# A nanobody against a UspA domain protein

The starting design is a 115-residue nanobody (VHH) with no reliably predicted position on its target, a UspA domain protein from Desulfurococcaceae. All structures and changes in binding described here are computed, and none is measured at the bench.

Target: MAYKEAPTYEISFMFRRILVPIDGSENSLKALDLAADLAKHYGSHVTVIFAKPKGYNADFKPLEKARKRIENKGIDAEFKELEFDPAENSTAGKILEEIVNGNYDLVVMGARGRTLSSEITIGSKALSIASNSPVTVIIVR

Starting nanobody: QLQLVESGGGLVQAGGSMRLSCAASRNIARYTVGWHRQAPGKQRELVAKILRTYAYYADSVKGRFTISRDNTKNTVYLQMNSLKVEDTAVYYCAASLPGSPKDYWGQGTQVTVSS

A model of the two together, with the target as the first chain:
Amino acid sequence: MAYKEAPTYEISFMFRRILVPIDGSENSLKALDLAADLAKHYGSHVTVIFAKPKGYNADFKPLEKARKRIENKGIDAEFKELEFDPAENSTAGKILEEIVNGNYDLVVMGARGRTLSSEITIGSKALSIASNSPVTVIIVR
Amino acid sequence: QLQLVESGGGLVQAGGSMRLSCAASRNIARYTVGWHRQAPGKQRELVAKILRTYAYYADSVKGRFTISRDNTKNTVYLQMNSLKVEDTAVYYCAASLPGSPKDYWGQGTQVTVSS
Repeated sequence: MAYKEAPTYEISFMFRRILVPIDGSENSLKALDLAADLAKHYGSHVTVIFAKPKGYNADFKPLEKARKRIENKGIDAEFKELEFDPAENSTAGKILEEIVNGNYDLVVMGARGRTLSSEITIGSKALSIASNSPVTVIIVR
Repeated sequence: QLQLVESGGGLVQAGGSMRLSCAASRNIARYTVGWHRQAPGKQRELVAKILRTYAYYADSVKGRFTISRDNTKNTVYLQMNSLKVEDTAVYYCAASLPGSPKDYWGQGTQVTVSS
């Protein structure tokens, strides 16, 4: 083999694989709306995750809400639950593990989760992920 | 164009330790680099990955194995402690840029854990 391809993969093809952590809150679903819009423009694959603590009572179904939110947008999406033991990990920690384990080049997430004060502009989960993520993060307000 | 060469494998007693090295032919600071293993008759499985300084481990090796990198040497290491017979496998280094469909693989290094 005398010829090798140029290293085109070092030039970013923006937003090929987008991770969207959600918790069913409106702010997380607004982040999903943005990710869907990006996916329509760039042809991205979107992975929507819910980091589910063990013992979670399933009466509230964040991934069903997410699925309904984007079902008519015609994008390439998959939906995953990521279970973790809250005695040994956190929601942010589980998401950071998925960022490394999965082949993502973008994370899109809400600024706040299910808790919270209108006085807080960025929640602790979003701040932890933005501070520690090895890939680009968009925080949606 | 990215070439990966594993080294450090061999024979070790159960309970022992071993360090594998994966030397890259170019700068890998932006790559996700990982170790996979394949035991005879089994499918290749992920052992650990590192991107920048953040690492992910398979449940079977958490607490026993540590992945690290030295970007000045373009090298990724897998420190394996408290080795078990079931850790016997060919260990492969793999690398990819985030979002990229292309993976680069090394040729593998044999690790054999004797009882």

Numbering runs sequentially along each chain, without an antibody scheme. Each candidate is made from the template, meaning the best design so far.

## CDR2 and CDR3

The first candidate changes G to Q at position 99, in CDR3, and ranks lower than the template. Glutamine adds bulk and restricts the backbone, but neither design docks convincingly, so no contact can be blamed.

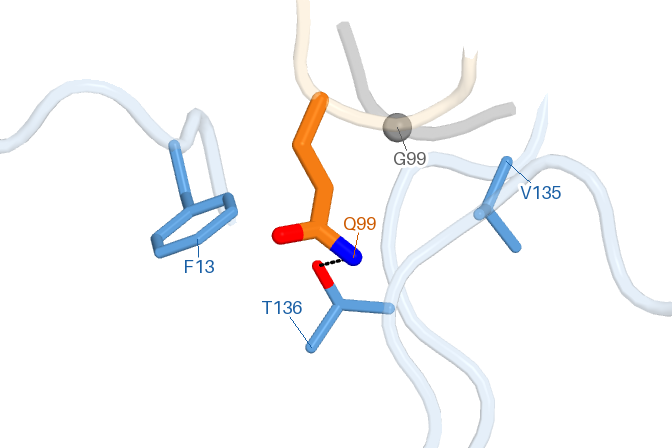
G to Q at position 99, with the old binder overlaid on the new pose, the old residue in gray, the new in orange, and target F13, V135 and T136 in blue. Dashes in these pictures mark polar contacts in a single prediction; the description keeps to bonds found in a majority of the models.

In CDR2, R to L at position 52 is expected to hurt. It removes a positive charge and a hydrogen bond donor, though the placement is too uncertain to say whether either matters.

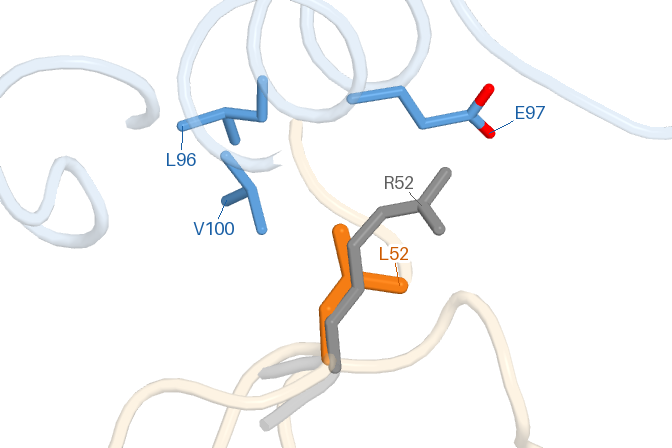
R to L at position 52 near target L96, E97 and V100, with the old binder overlaid on the new pose.

S to A at position 100, in CDR3, ranks lower. Only a hydroxyl is lost, and without a settled pose the cause stays open.

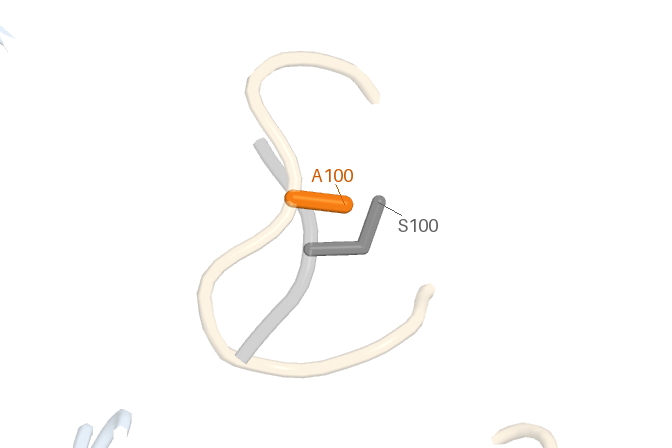
S to A at position 100, with the old binder overlaid on the new pose and no target residue near enough to draw.

Changing L to I at position 51, in CDR2, is expected to hurt. Isoleucine is similarly hydrophobic but branches nearer the backbone. Shape may matter, but there are no dependable contacts to check.

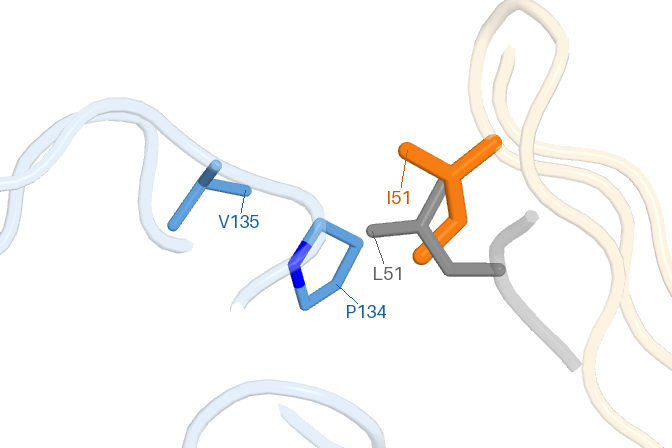
L to I at position 51, with target P134 and V135.

The candidate with P to L at position 98, in CDR3, ranks lower. Losing the proline ring could loosen the loop, although the docking remains unresolved. The starting design is still the template.

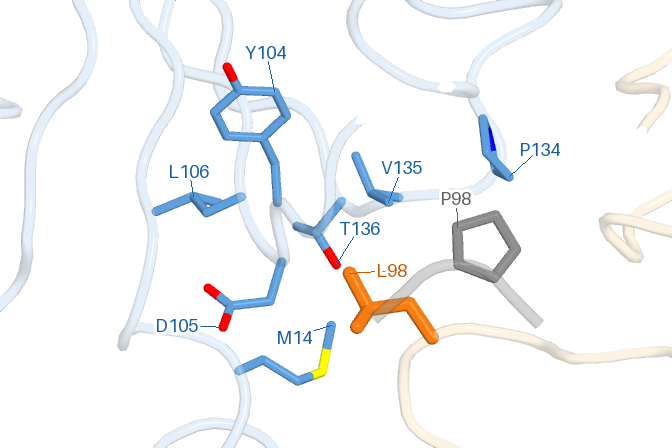
P to L at position 98 near target Y104, D105, P134 and V135, with the old binder overlaid on the new pose.

## CDR1

R to D at position 30 and T to A at position 32 come together, and the candidate ranks far higher, becoming the template. The nanobody now has a defined pose, with CDR2 against target E97, V100, N101 and P134, and CDR3 against target N103 and V135.

Yet neither D30 nor A32 of the binder touches the target consistently. The benefit may be indirect, through charge or loop shape, and it cannot be assigned to either mutation alone.

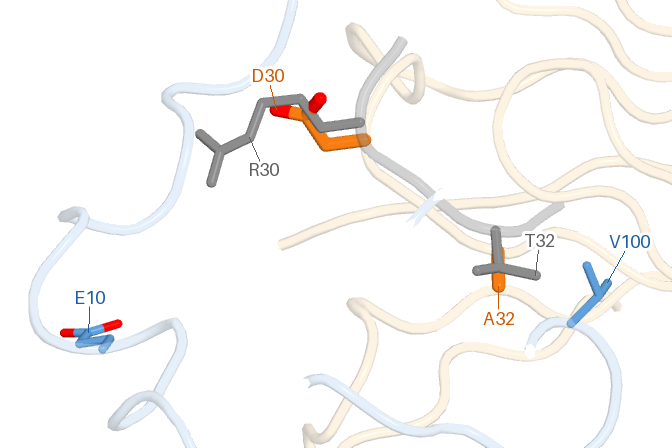
R to D at position 30 and T to A at position 32, with target E10 and V100.

## The loops around target V100 and V135, and the periphery

L to R at position 51 is expected to hurt badly. In the template, binder L51 rests against target V100 and P134, a nonpolar patch where a helix meets a loop. With arginine, the defined pose disappears. A long, charged side chain probably suits this patch poorly, and the isoleucine result suggests that hydrophobicity alone is not enough.

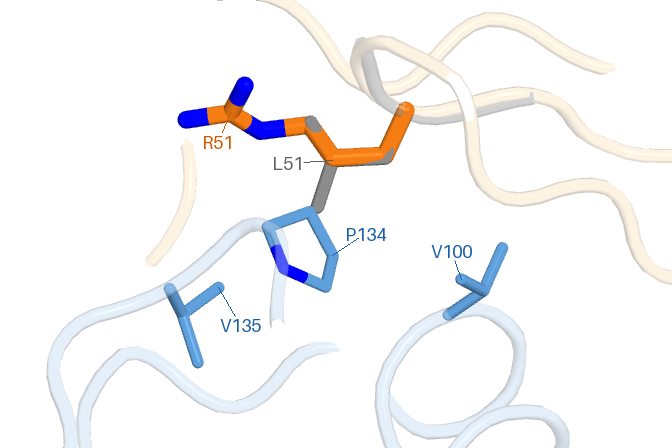
L to R at position 51, overlaid on the template's pose, with target V100, P134 and V135.

With P to V at position 98, the design ranks far lower. Proline lies against target V135, whereas valine meets target D105. Binder Y54 gains contact with target P134, and binder S96 a hydrogen bond to target N103. However, binder Y56 leaves target N101, and the backbone at binder G99 and S100 loses its hydrogen bonds to target N103. Since leucine also ranks lower here, the ring plausibly holds CDR3 in a useful shape.

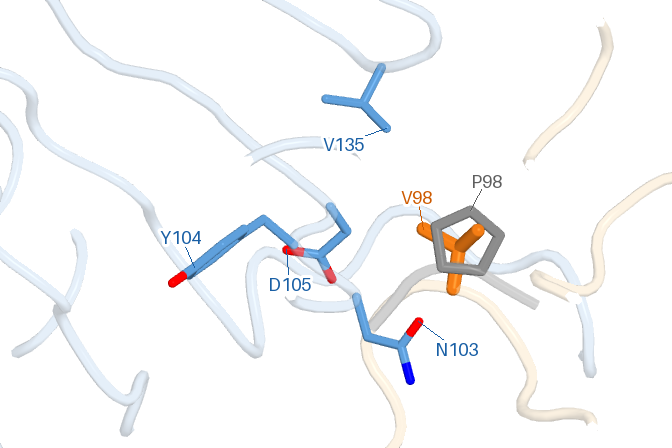
P to V at position 98, with target N103, Y104, D105 and V135.

R to L at position 26, in CDR1, leaves the ranking essentially unchanged and is not kept. Neither side chain has a lasting contact with the target. Binder L51 slips off target V100, at no evident cost.

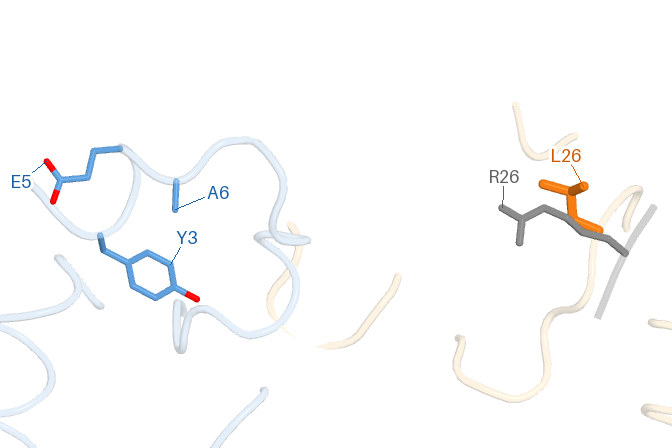
R to L at position 26, with target Y3, E5 and A6.

## CDR2 along the target helix

K to L at position 49 ranks far lower. The binder's lysine leans on target V100 and hydrogen bonds to the backbone of target N101, while the leucine candidate can no longer be placed reliably. Leucine offers a nonpolar surface but no amino group, so the polar link to the helix end is likely important.

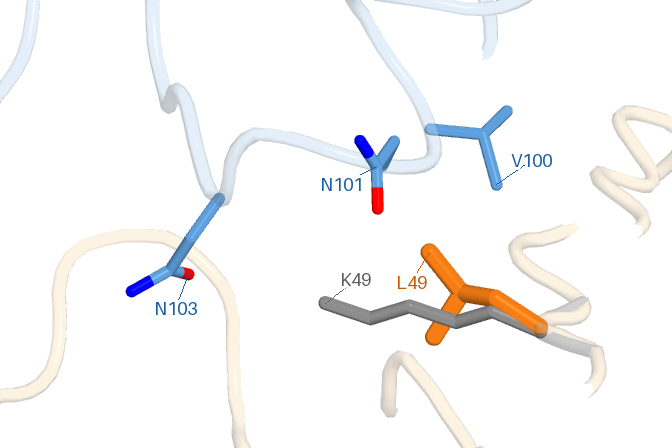
K to L at position 49, overlaid on the template's pose, with target V100, N101 and N103.

Y to L at position 56 is expected to help, and it is carried forward. Both side chains touch target E97, V100 and N101. Leucine may fit this helix face more comfortably than the broad ring, but the contacts do not explain the gain. Indeed, binder R52 loses its hydrogen bond to the backbone of target P134, and the backbone of binder G99 loses a hydrogen bond to target N103.

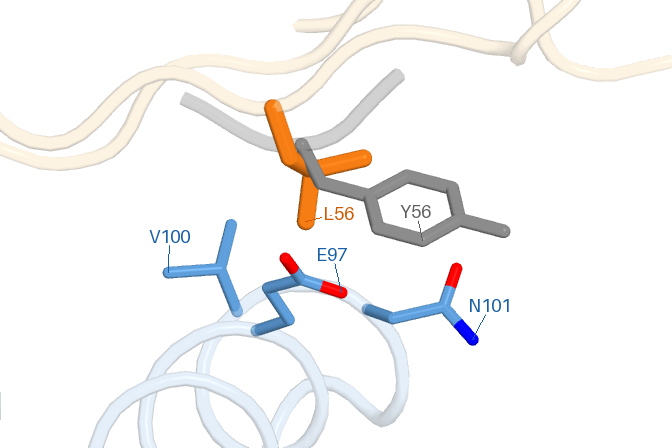
Y to L at position 56, with target E97, V100 and N101.

## Around target N103 and P134

In CDR3, S to R at position 96 ranks about level with the template, which stays as it is. Serine hydrogen bonds to target N103, while arginine simply lies against it. Binder G99 trades its backbone-to-backbone bond with target N103 for a different hydrogen bond to that residue, and binder P98 loses touch with target D105. These shifts may roughly cancel.

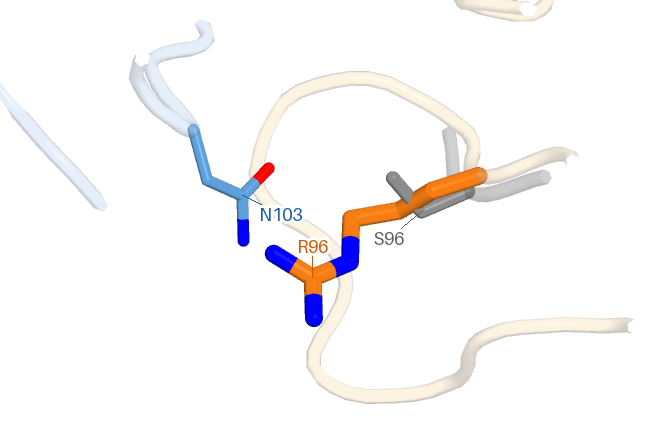
S to R at position 96, with target N103.

The mutation R to M at position 52 is expected to hurt. Both residues contact target P134, and arginine's hydrogen bond there is already absent in this template, so the contacts give no clear reason. With leucine also ranking lower, the position may prefer a charged or polar tip.

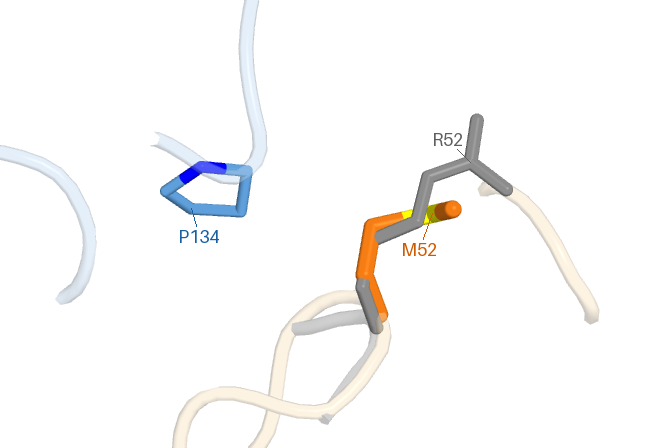
R to M at position 52, with target P134.

Changing Y to V at position 54, in CDR2, gives a candidate that ranks higher and becomes the template. Tyrosine touches target L96, E97 and V100. Valine keeps target L96 and V100 but exchanges the charged E97 for P134. Its partners are now all nonpolar, which plausibly suits a compact hydrophobic side chain.

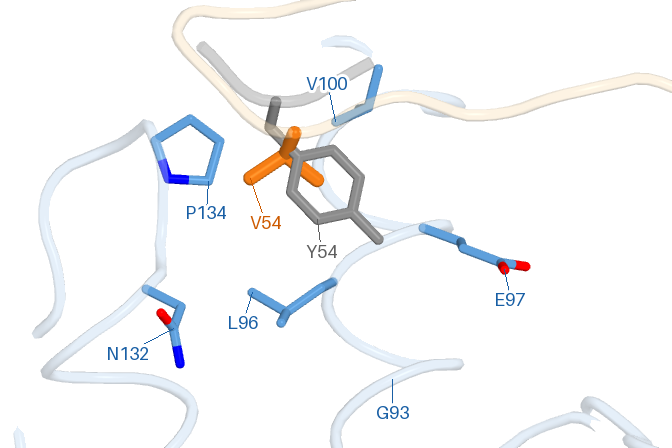
Y to V at position 54, with target L96, E97, V100 and P134 among the residues drawn.

G to V at position 99 ranks far lower. Glycine bonds backbone to backbone with target N103. Valine's backbone still hydrogen bonds to that residue, but the main-chain pairing is gone, and valine meets the charged target residues R17 and D105. Binder P98 comes away from target D105 and V135, and binder K49 loses its hydrogen bond to the backbone of target V100. Together with the glutamine result, this suggests the loop has little room for a side chain here.

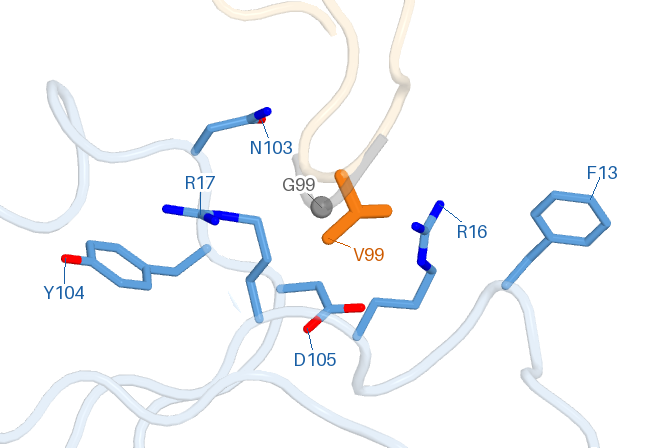
G to V at position 99, with target R17, N103 and D105 among the residues drawn.

## The whole interface

The best design ranks far higher than the start and has a confidently predicted interface. It carries R to D at position 30, T to A at position 32, Y to V at position 54 and Y to L at position 56.

Final nanobody: QLQLVESGGGLVQAGGSMRLSCAASRNIADYAVGWHRQAPGKQRELVAKILRTVALYADSVKGRFTISRDNTKNTVYLQMNSLKVEDTAVYYCAASLPGSPKDYWGQGTQVTVSS

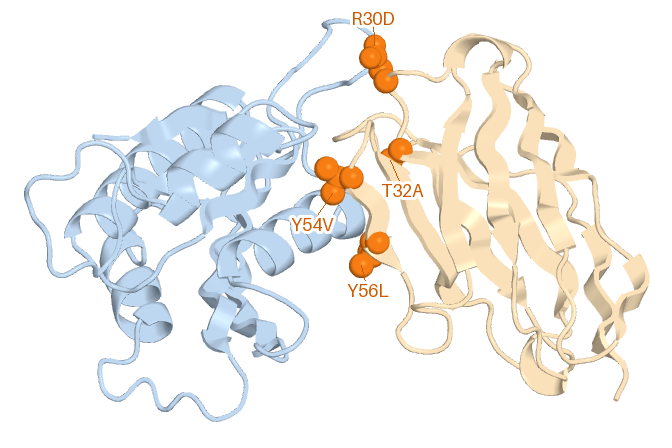
The final complex, with the target in pale blue, the binder in pale orange and the side chains that differ from the start as orange spheres.

The predictions favor aliphatic CDR2 side chains gathered around target V100. Binder L51 and V54 span that residue and target P134, with V54 also reaching target L96, while binder L56 lies along target E97, V100 and N101. Beside them, long basic side chains are preferred: binder K49 hydrogen bonds to the backbone of target V100 and N101, and binder R52 to that of target P134.

In CDR3, the modelled grip is largely main chain. Binder L97, G99 and S100 hydrogen bond through their backbones to target N103, and binder P98 rests on target D105 and V135. Proline at 98, glycine at 99 and serine at 100 are worth keeping, as is the CDR1 pair D30 and A32, despite its lack of steady contact. Binder positions 26 and 96 tolerate the mutations tried.

For predicted binding, the things to avoid in the binder are arginine or isoleucine at 51, nonpolar replacements at 49 and 52, tyrosine at 54 and 56, and substitutions in the proline–glycine pair at 98 and 99.